The target is a DUF3846 domain-containing protein from an Oscillospiraceae bacterium.

Target sequence: MSTRFFRPEDRLPEDDDNAFSEEELYTVIDLVRDSSFIDDESGLSIEERLTDLFCGEEPDWVAFQSPDAVCYVNAYGTIRSDDGEVRLALQFELSDSMEEFMLTAMLINDLEQDENFISDFESRFSLDNP

Starting binder: NEEEEREREREFRRLVRRVFVAFFLFLRAMRRIRRAGGEEEEEEEEEAFERFLEIARELAGEFSSPENRERFLEIVERMIRRWRER

In silico complex, binder last:
């Protein structure tokens, strides 16, 4: 079964004619960081939500394209609790128009999560609204 | 009130997102123009930049909050400054 989480090391080569420039990729990171999770009416950005989830530490952000030129933005961080640490990776897939994106994949301690888990995870931000 | 503040912040994020999309498309257009290297390269580059500025101006006009419009314009100004420093 093919993996749903696309890894940056398998990215479209930078010298490919279809590859985004570094400045374009930085712009895509900002687009995702400053947006809100779906149905999140709190006014908080994805960056703010993830920083809170990561116990005050800002996420590590990476943007890249798959060999099929689809653009992804990954956010990495660690959830720390009394019971230990959990490493989290979120992958946002951008639409061809760049006007929309979706959380399409997640890793928890390097293990891919299914669609139901991802949906449940994302729903927490809509439930945390007044 | 608090609900109005959240509505203004949601408006801010929606409009800022749109200007990031517009800037991304501008950067793509600039690279395509430069790769083509046509006889009208400088004119095409200026037209692309003017299109971005027009979009940014239109988005700035959609703000209900003058404070958020200023925040937005500061973002646009930084985007342009960074791009010109390349």
């Amino acid at each position: 079964m093919s993996t749903r989480f696309f890894r940056p090391e398998d990215r479209l080569p930078e010298d490919d004619d279809n590859a985004f420039s570094e400045e374009e990729l930085y712009t895509v990171i900002d687009l995702v960081r400053d947006s809100s999770f779906i149905d999140d009416e709190s006014g908080l950005s994805i960056e703010e939500r993830l920083t809170d989830l990561f116990c005050g530490e800002e996420p590590d952000w990476v943007a890249f394209q798959s060999p099929d030129a689809v653009c992804y933005v990954n956010a990495y961080g660690t959830i720390r609790s009394d019971d230990g640490e959990v490493r989290l990776a979120l992958q946002f897939e951008l639409s061809d128009s760049m006007e929309e994106f979706m959380l399409t994949a997640m890793l928890i301690n390097d293990l891919e999560q299914d669609e139901n888990f991802i949906s449940d995870f994302e729903s927490r931000f809509s439930l945390d609204n007044p | 009130n608090e609900e109005e503040e959240r509505e203004r912040e949601r408006e801010f994020r929606r409009l800022v997102r749109r200007v990031f999309v517009a800037f991304f498309l501008f950067l793509r257009a600039m690279r395509r123009i430069r790769r083509a290297g046509g006889e009208e390269e400088e004119e095409e580059e200026e037209e692309a930049f003017e299109r971005f500025l027009e979009i940014a101006r239109e988005l700035a006009g959609e703000f209900s909050s003058p404070e958020n419009r200023e925040r937005f314009l500061e973002i646009v100004e930084r985007m342009i400054r960074r791009w010109r420093e390349r």

Every structure and outcome here is a computer's prediction of the interface, and none is a laboratory measurement.

What happens when R13Y, F23Y and F24L go into the binder's first helix together?

Result: The combination is predicted to be severely damaging, leaving no reliable pose. In the starting design, our reference for now, binder R13 hydrogen-bonds to the backbone of target G43 and pairs with target E48. Binder F23 only grazes target T27, while binder F24 nestles against target F20, E24, V28 and M98. Losing a charge or shrinking that ring could each matter, but the swaps cannot be separated.

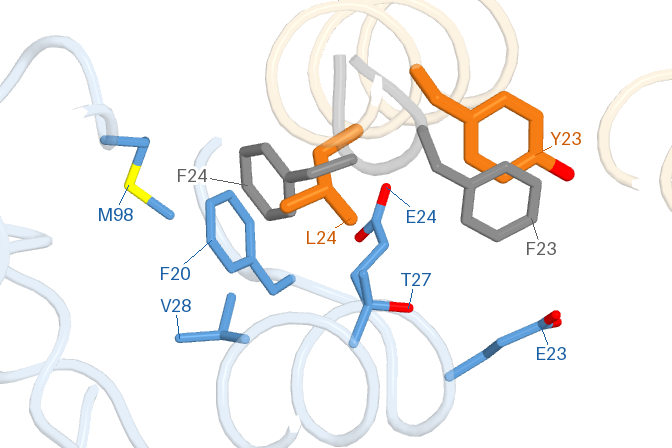
F24L and F23Y near target F20, E23, E24, T27, V28 and M98, with old side chains gray, new ones orange and target residues blue. Each close-up shows one of several predicted models, with close polar atoms joined by dashes; the discussion ignores those that don't recur across predictions.

What does F24M do on its own?

Result: This variant is a far poorer predicted binder, with no dependable placement on the target. Methionine is hydrophobic too, but it is slender and flexible. The largely nonpolar patch around target F20, V28 and M98 probably suits the broad, rigid face of phenylalanine better.

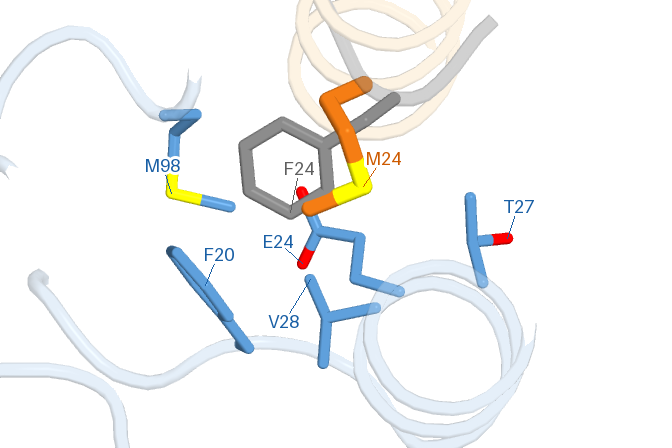
F24M beside target F20, E24, T27, V28 and M98.

How about a charge at that position, with F24R?

Result: The swap is expected to hurt badly, and the pose is again uncertain. Arginine could in principle pair with target E24, but it gives up the ring and would bring a charge against oily side chains, a likely poor trade.

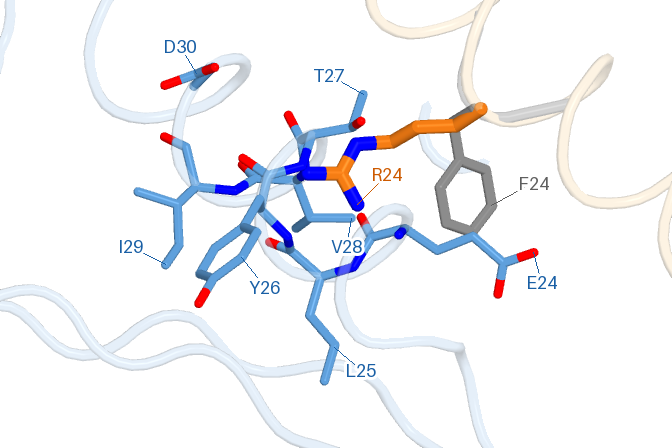
F24R laid onto the reference pose, with target residues E24 through D30.

One turn along the binder's helix, how does L27Q fare?

Result: It is predicted to be very harmful, and no convincing complex forms. Binder L27 lies against target E23 and E24. Glutamates have nonpolar stems beneath their charged tips, and leucine may cover these better than polar glutamine can.

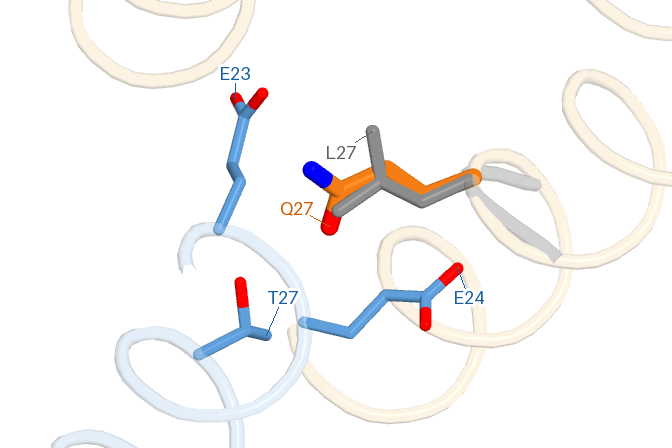
L27Q laid onto the reference pose, near target E23, E24 and T27.

What if L27A is combined with R28Y and R86P?

Result: Predicted binding is much poorer, with no trustworthy pose. Besides trimming the leucine, this variant removes the salt bridges from binder R28 to target E24 and from R86, at the binder's tail, to target E23. The acidic start of this target helix plausibly needs such partners, though no single swap can be blamed.

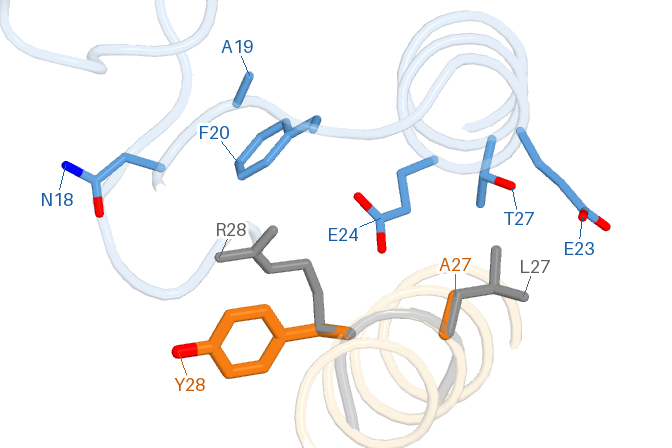
R28Y and L27A laid onto the reference pose, near target N18, A19, F20, E23, E24 and T27.

What follows from R10A, near the beginning of the binder's first helix?

Result: The swap is predicted to be highly damaging. Binder R10 rests on target E41 and hydrogen-bonds to its backbone, whereas alanine makes no lasting contact. Binder E9 and R13 also lose contacts with the same target loop, suggesting that R10 helps secure this whole end. Elsewhere, binder R78 gains a salt bridge to target D34, but binder R82 settles on target D30 close to the like charge of target R33.

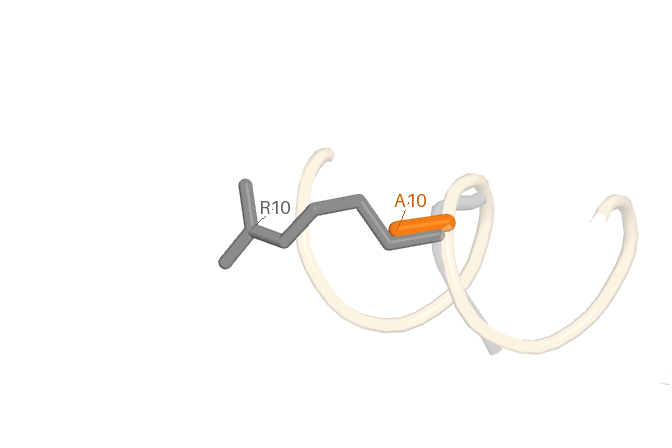
R10A with the old binder laid onto the new pose, where no target residue is near enough to draw.

In the middle of that helix, what does F20L do?

Result: It is expected to hurt. Binder F20 spreads across target D30, L31 and D34, while leucine keeps only D30. Binder R17 also slips off target F101. Being hydrophobic is apparently not enough here, and the side chain may need a shape that reaches across the target helix.

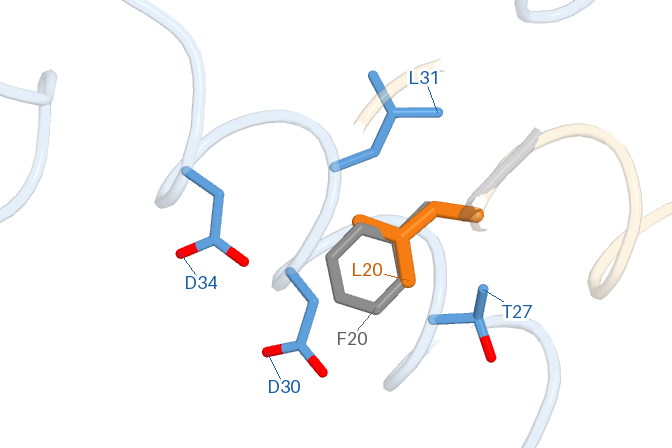
F20L facing target T27, D30, L31 and D34.

And F20R, alongside R6E and L59I?

Result: Together they make a poorer predicted binder. The new binder R20 packs against target D30 and L31 and forms salt bridges with target D30 and D34, which looks attractive. Binder position 6 still touches target S42, and position 59, in the second helix, has no steady target contact either way. The contacts do not explain the decline, though E6 does add negative charge near an acidic target.

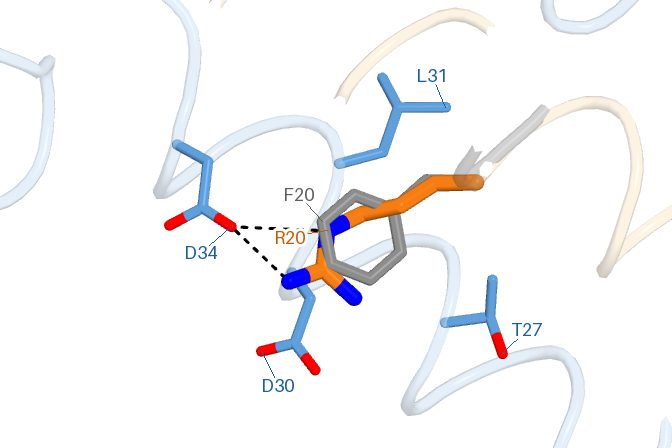
F20R facing target T27, D30, L31 and D34.

What comes of reversing a charge with E9R?

Result: The swap is predicted to be advantageous, and this variant becomes the reference. Binder E9 simply leaned on target G43. Arginine keeps that contact and donates a hydrogen bond to the backbone of target S42, which a charged glutamate cannot do. Binder R31 also packs onto target E24. These gains seem to outweigh binder R13 losing its hydrogen bond to target G43 and its salt bridge to target E48.

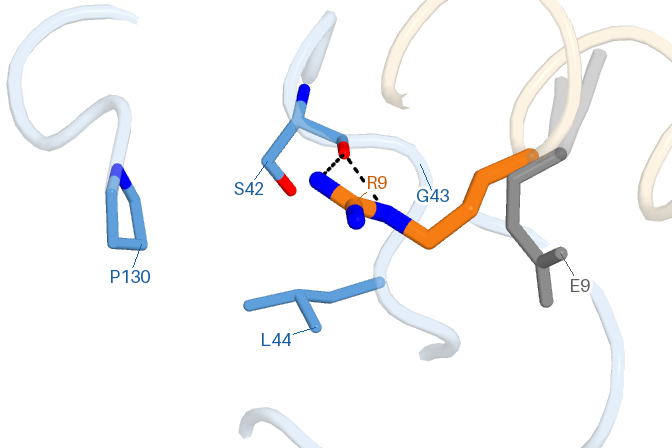
E9R beside target S42, G43, L44 and P130.

With R9 in place, how do R17G, L27Y and R86V fare?

Result: They are predicted to be very harmful, and the binder has no clear pose. Binder R17 lay on target L31 and hydrogen-bonded to the backbone of target E99. Glycine removes that side chain and tends to weaken helices. Tyrosine might also crowd the spot where binder L27 meets target E23 and E24, while binder R86 was only brushing target E23. The individual effects remain unknown.

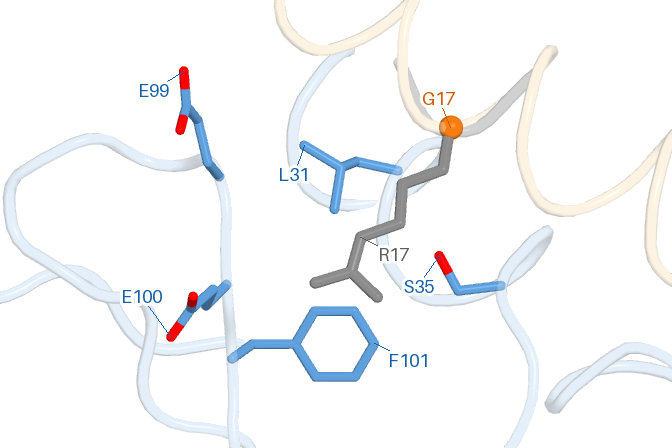
R17G laid onto the reference pose, near target L31, S35, E99, E100 and F101.

What about replacing three binder arginines through R6E, R10E and R28F?

Result: This is expected to hurt greatly, and no credible pose emerges. In the reference, binder R6 touches target S42 and N129, R10 holds target E41, and R28 pairs with target E24. The variant sheds a lot of positive charge and would put a glutamate beside target E41, so repulsion is a reasonable guess.

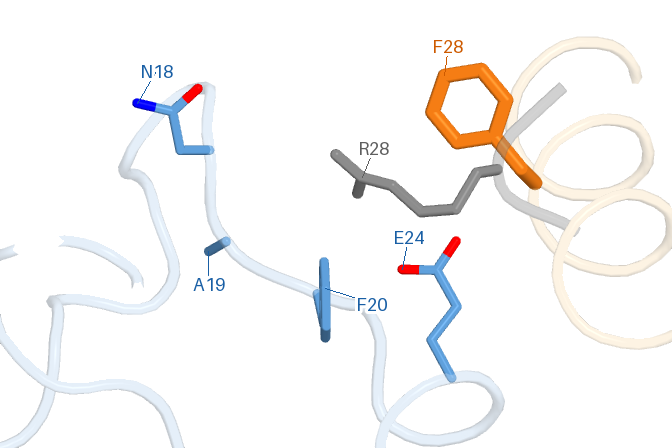
R28F near target N18, A19, F20 and E24.

How does the shorter, neutral side chain of R9N compare?

Result: It gives a poorer predicted binder. Asparagine still touches target G43 but loses the hydrogen bond to target S42. Binder R10 trades its backbone hydrogen bond to target E41 for a salt bridge, and binder R13 recovers its links to target G43 and E48. As with E9R, the outcome suggests that bonding to the backbone around target S42 is worth more than those R13 contacts.

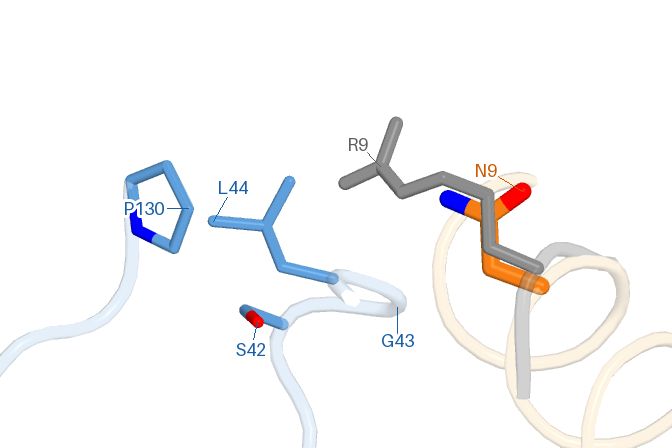
R9N beside target S42, G43, L44 and P130.

What does an aromatic ring do near the binder's tip, in R6Y?

Result: The swap is predicted to be strongly damaging. Tyrosine keeps none of arginine's contacts with target S42 and N129, and the binder shifts. Binder R9 and R10 lose their backbone hydrogen bonds to the target loop, and new contacts, including binder R78 with target D34, do not compensate. A flexible, charged side chain seems to suit this edge better.

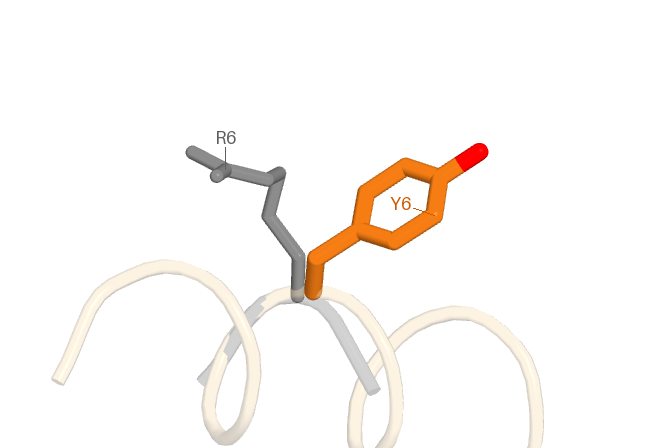
R6Y with the old binder laid onto the new pose, where no target residue is near enough to draw.

How do R10Y, R17Q and R31K behave together?

Result: The variant is a much poorer predicted binder. Binder Y10 lets go of target E41, and binder Q17 only skims target L31 and E99. Binder R31 had hydrogen-bonded to the backbone of target A19, rested on S21 and paired with E24, but lysine just grazes A19. The pose moves, and binder R9 leaves target S42 for E41. Loosening both ends and the middle at once probably accounts for the drop.

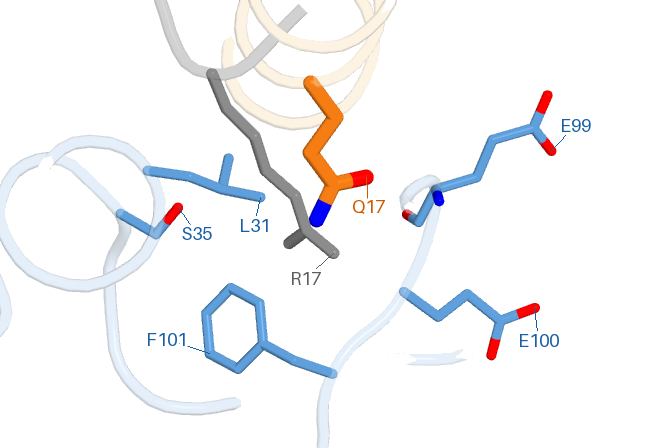
R17Q near target L31, S35, E99, E100 and F101.

What happens with R17K, F20I and I75K?

Result: The set is predicted to be helpful and becomes the new reference. Binder K17 gives up target L31, but keeps the hydrogen bond to target E99 and adds a salt bridge to target E100. Unlike leucine earlier, binder I20 retains target D30, L31 and D34, and it reaches T27 too. In the binder's third helix, position 75 goes from no steady contact to a salt bridge with target D34, which binder V16 now also touches. Any of the swaps could contribute, and none was tested alone.

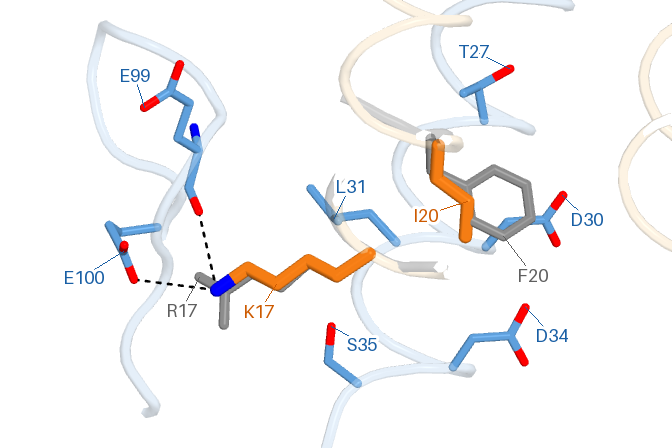
F20I and R17K with target T27, D30, L31, D34, S35, E99 and E100.

From there, what do R9T, F24W and R86H do?

Result: They are expected to hurt considerably. Binder T9 touches target G43 but lacks the hydrogen bond to S42. The larger ring of binder W24 gains target T27 and loses V28, hinting at a different fit. Binder H86 stays on target E23 without the salt bridge, and binder R10 and R13 lose some packing against the target loop. The harm may be shared among the swaps.

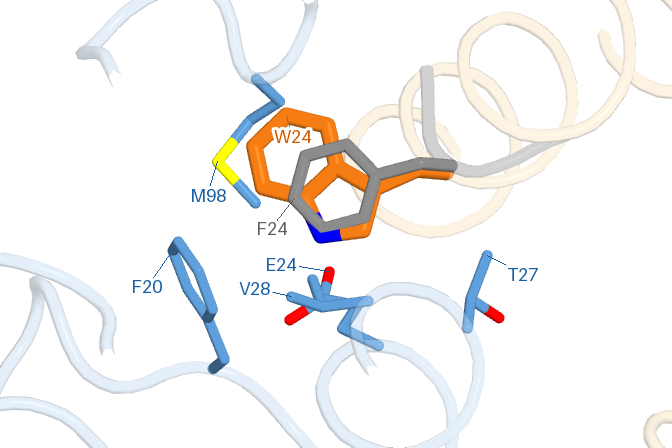
F24W beside target F20, E24, T27, V28 and M98.

The best design overall carries E9R, R17K, F20I and I75K, and is a far better predicted binder than the start, with a confidently modelled interface.

Final sequence: NEEEERERRREFRRLVKRVIVAFFLFLRAMRRIRRAGGEEEEEEEEEAFERFLEIARELAGEFSSPENRERFLEKVERMIRRWRER

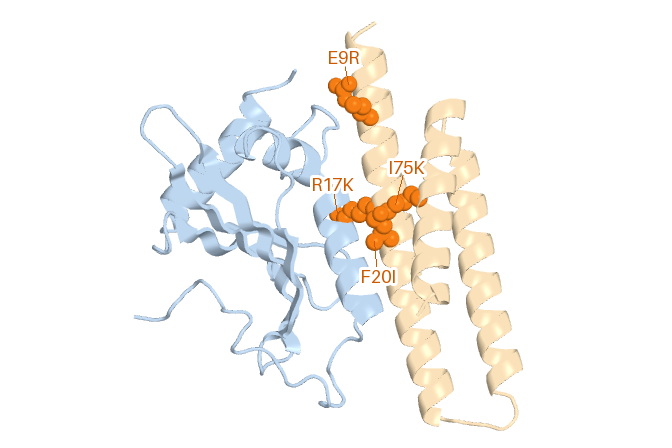
The final complex, with the target pale blue, the binder pale orange and the changed side chains as orange spheres.

For this target, the predictions favor a binder helix with a hydrophobic center and positive charges around it. At the center, they favor binder F24 against target F20, V28 and M98, and binder L27 over target E23 and E24. Binder position 20 does best spanning the target helix from T27 to D34, as isoleucine does in the winning combination.

At one end, they favor arginines at binder positions 6, 9 and 10, with R9 and R10 bonding to the backbone of the target's E41 and S42 loop. With evidence only from combined swaps, they also favor binder R28, R31 and R86 around target E23 and E24, binder K17 by target E99 and E100, and binder K75 by target D34.

The predictions argue against replacing binder F24, making position 27 polar, using leucine at 20, shortening the side chains at 9 or 10, or putting tyrosine at 6. Added salt bridges are no guarantee, since several variants gain them and are still poorer predicted binders.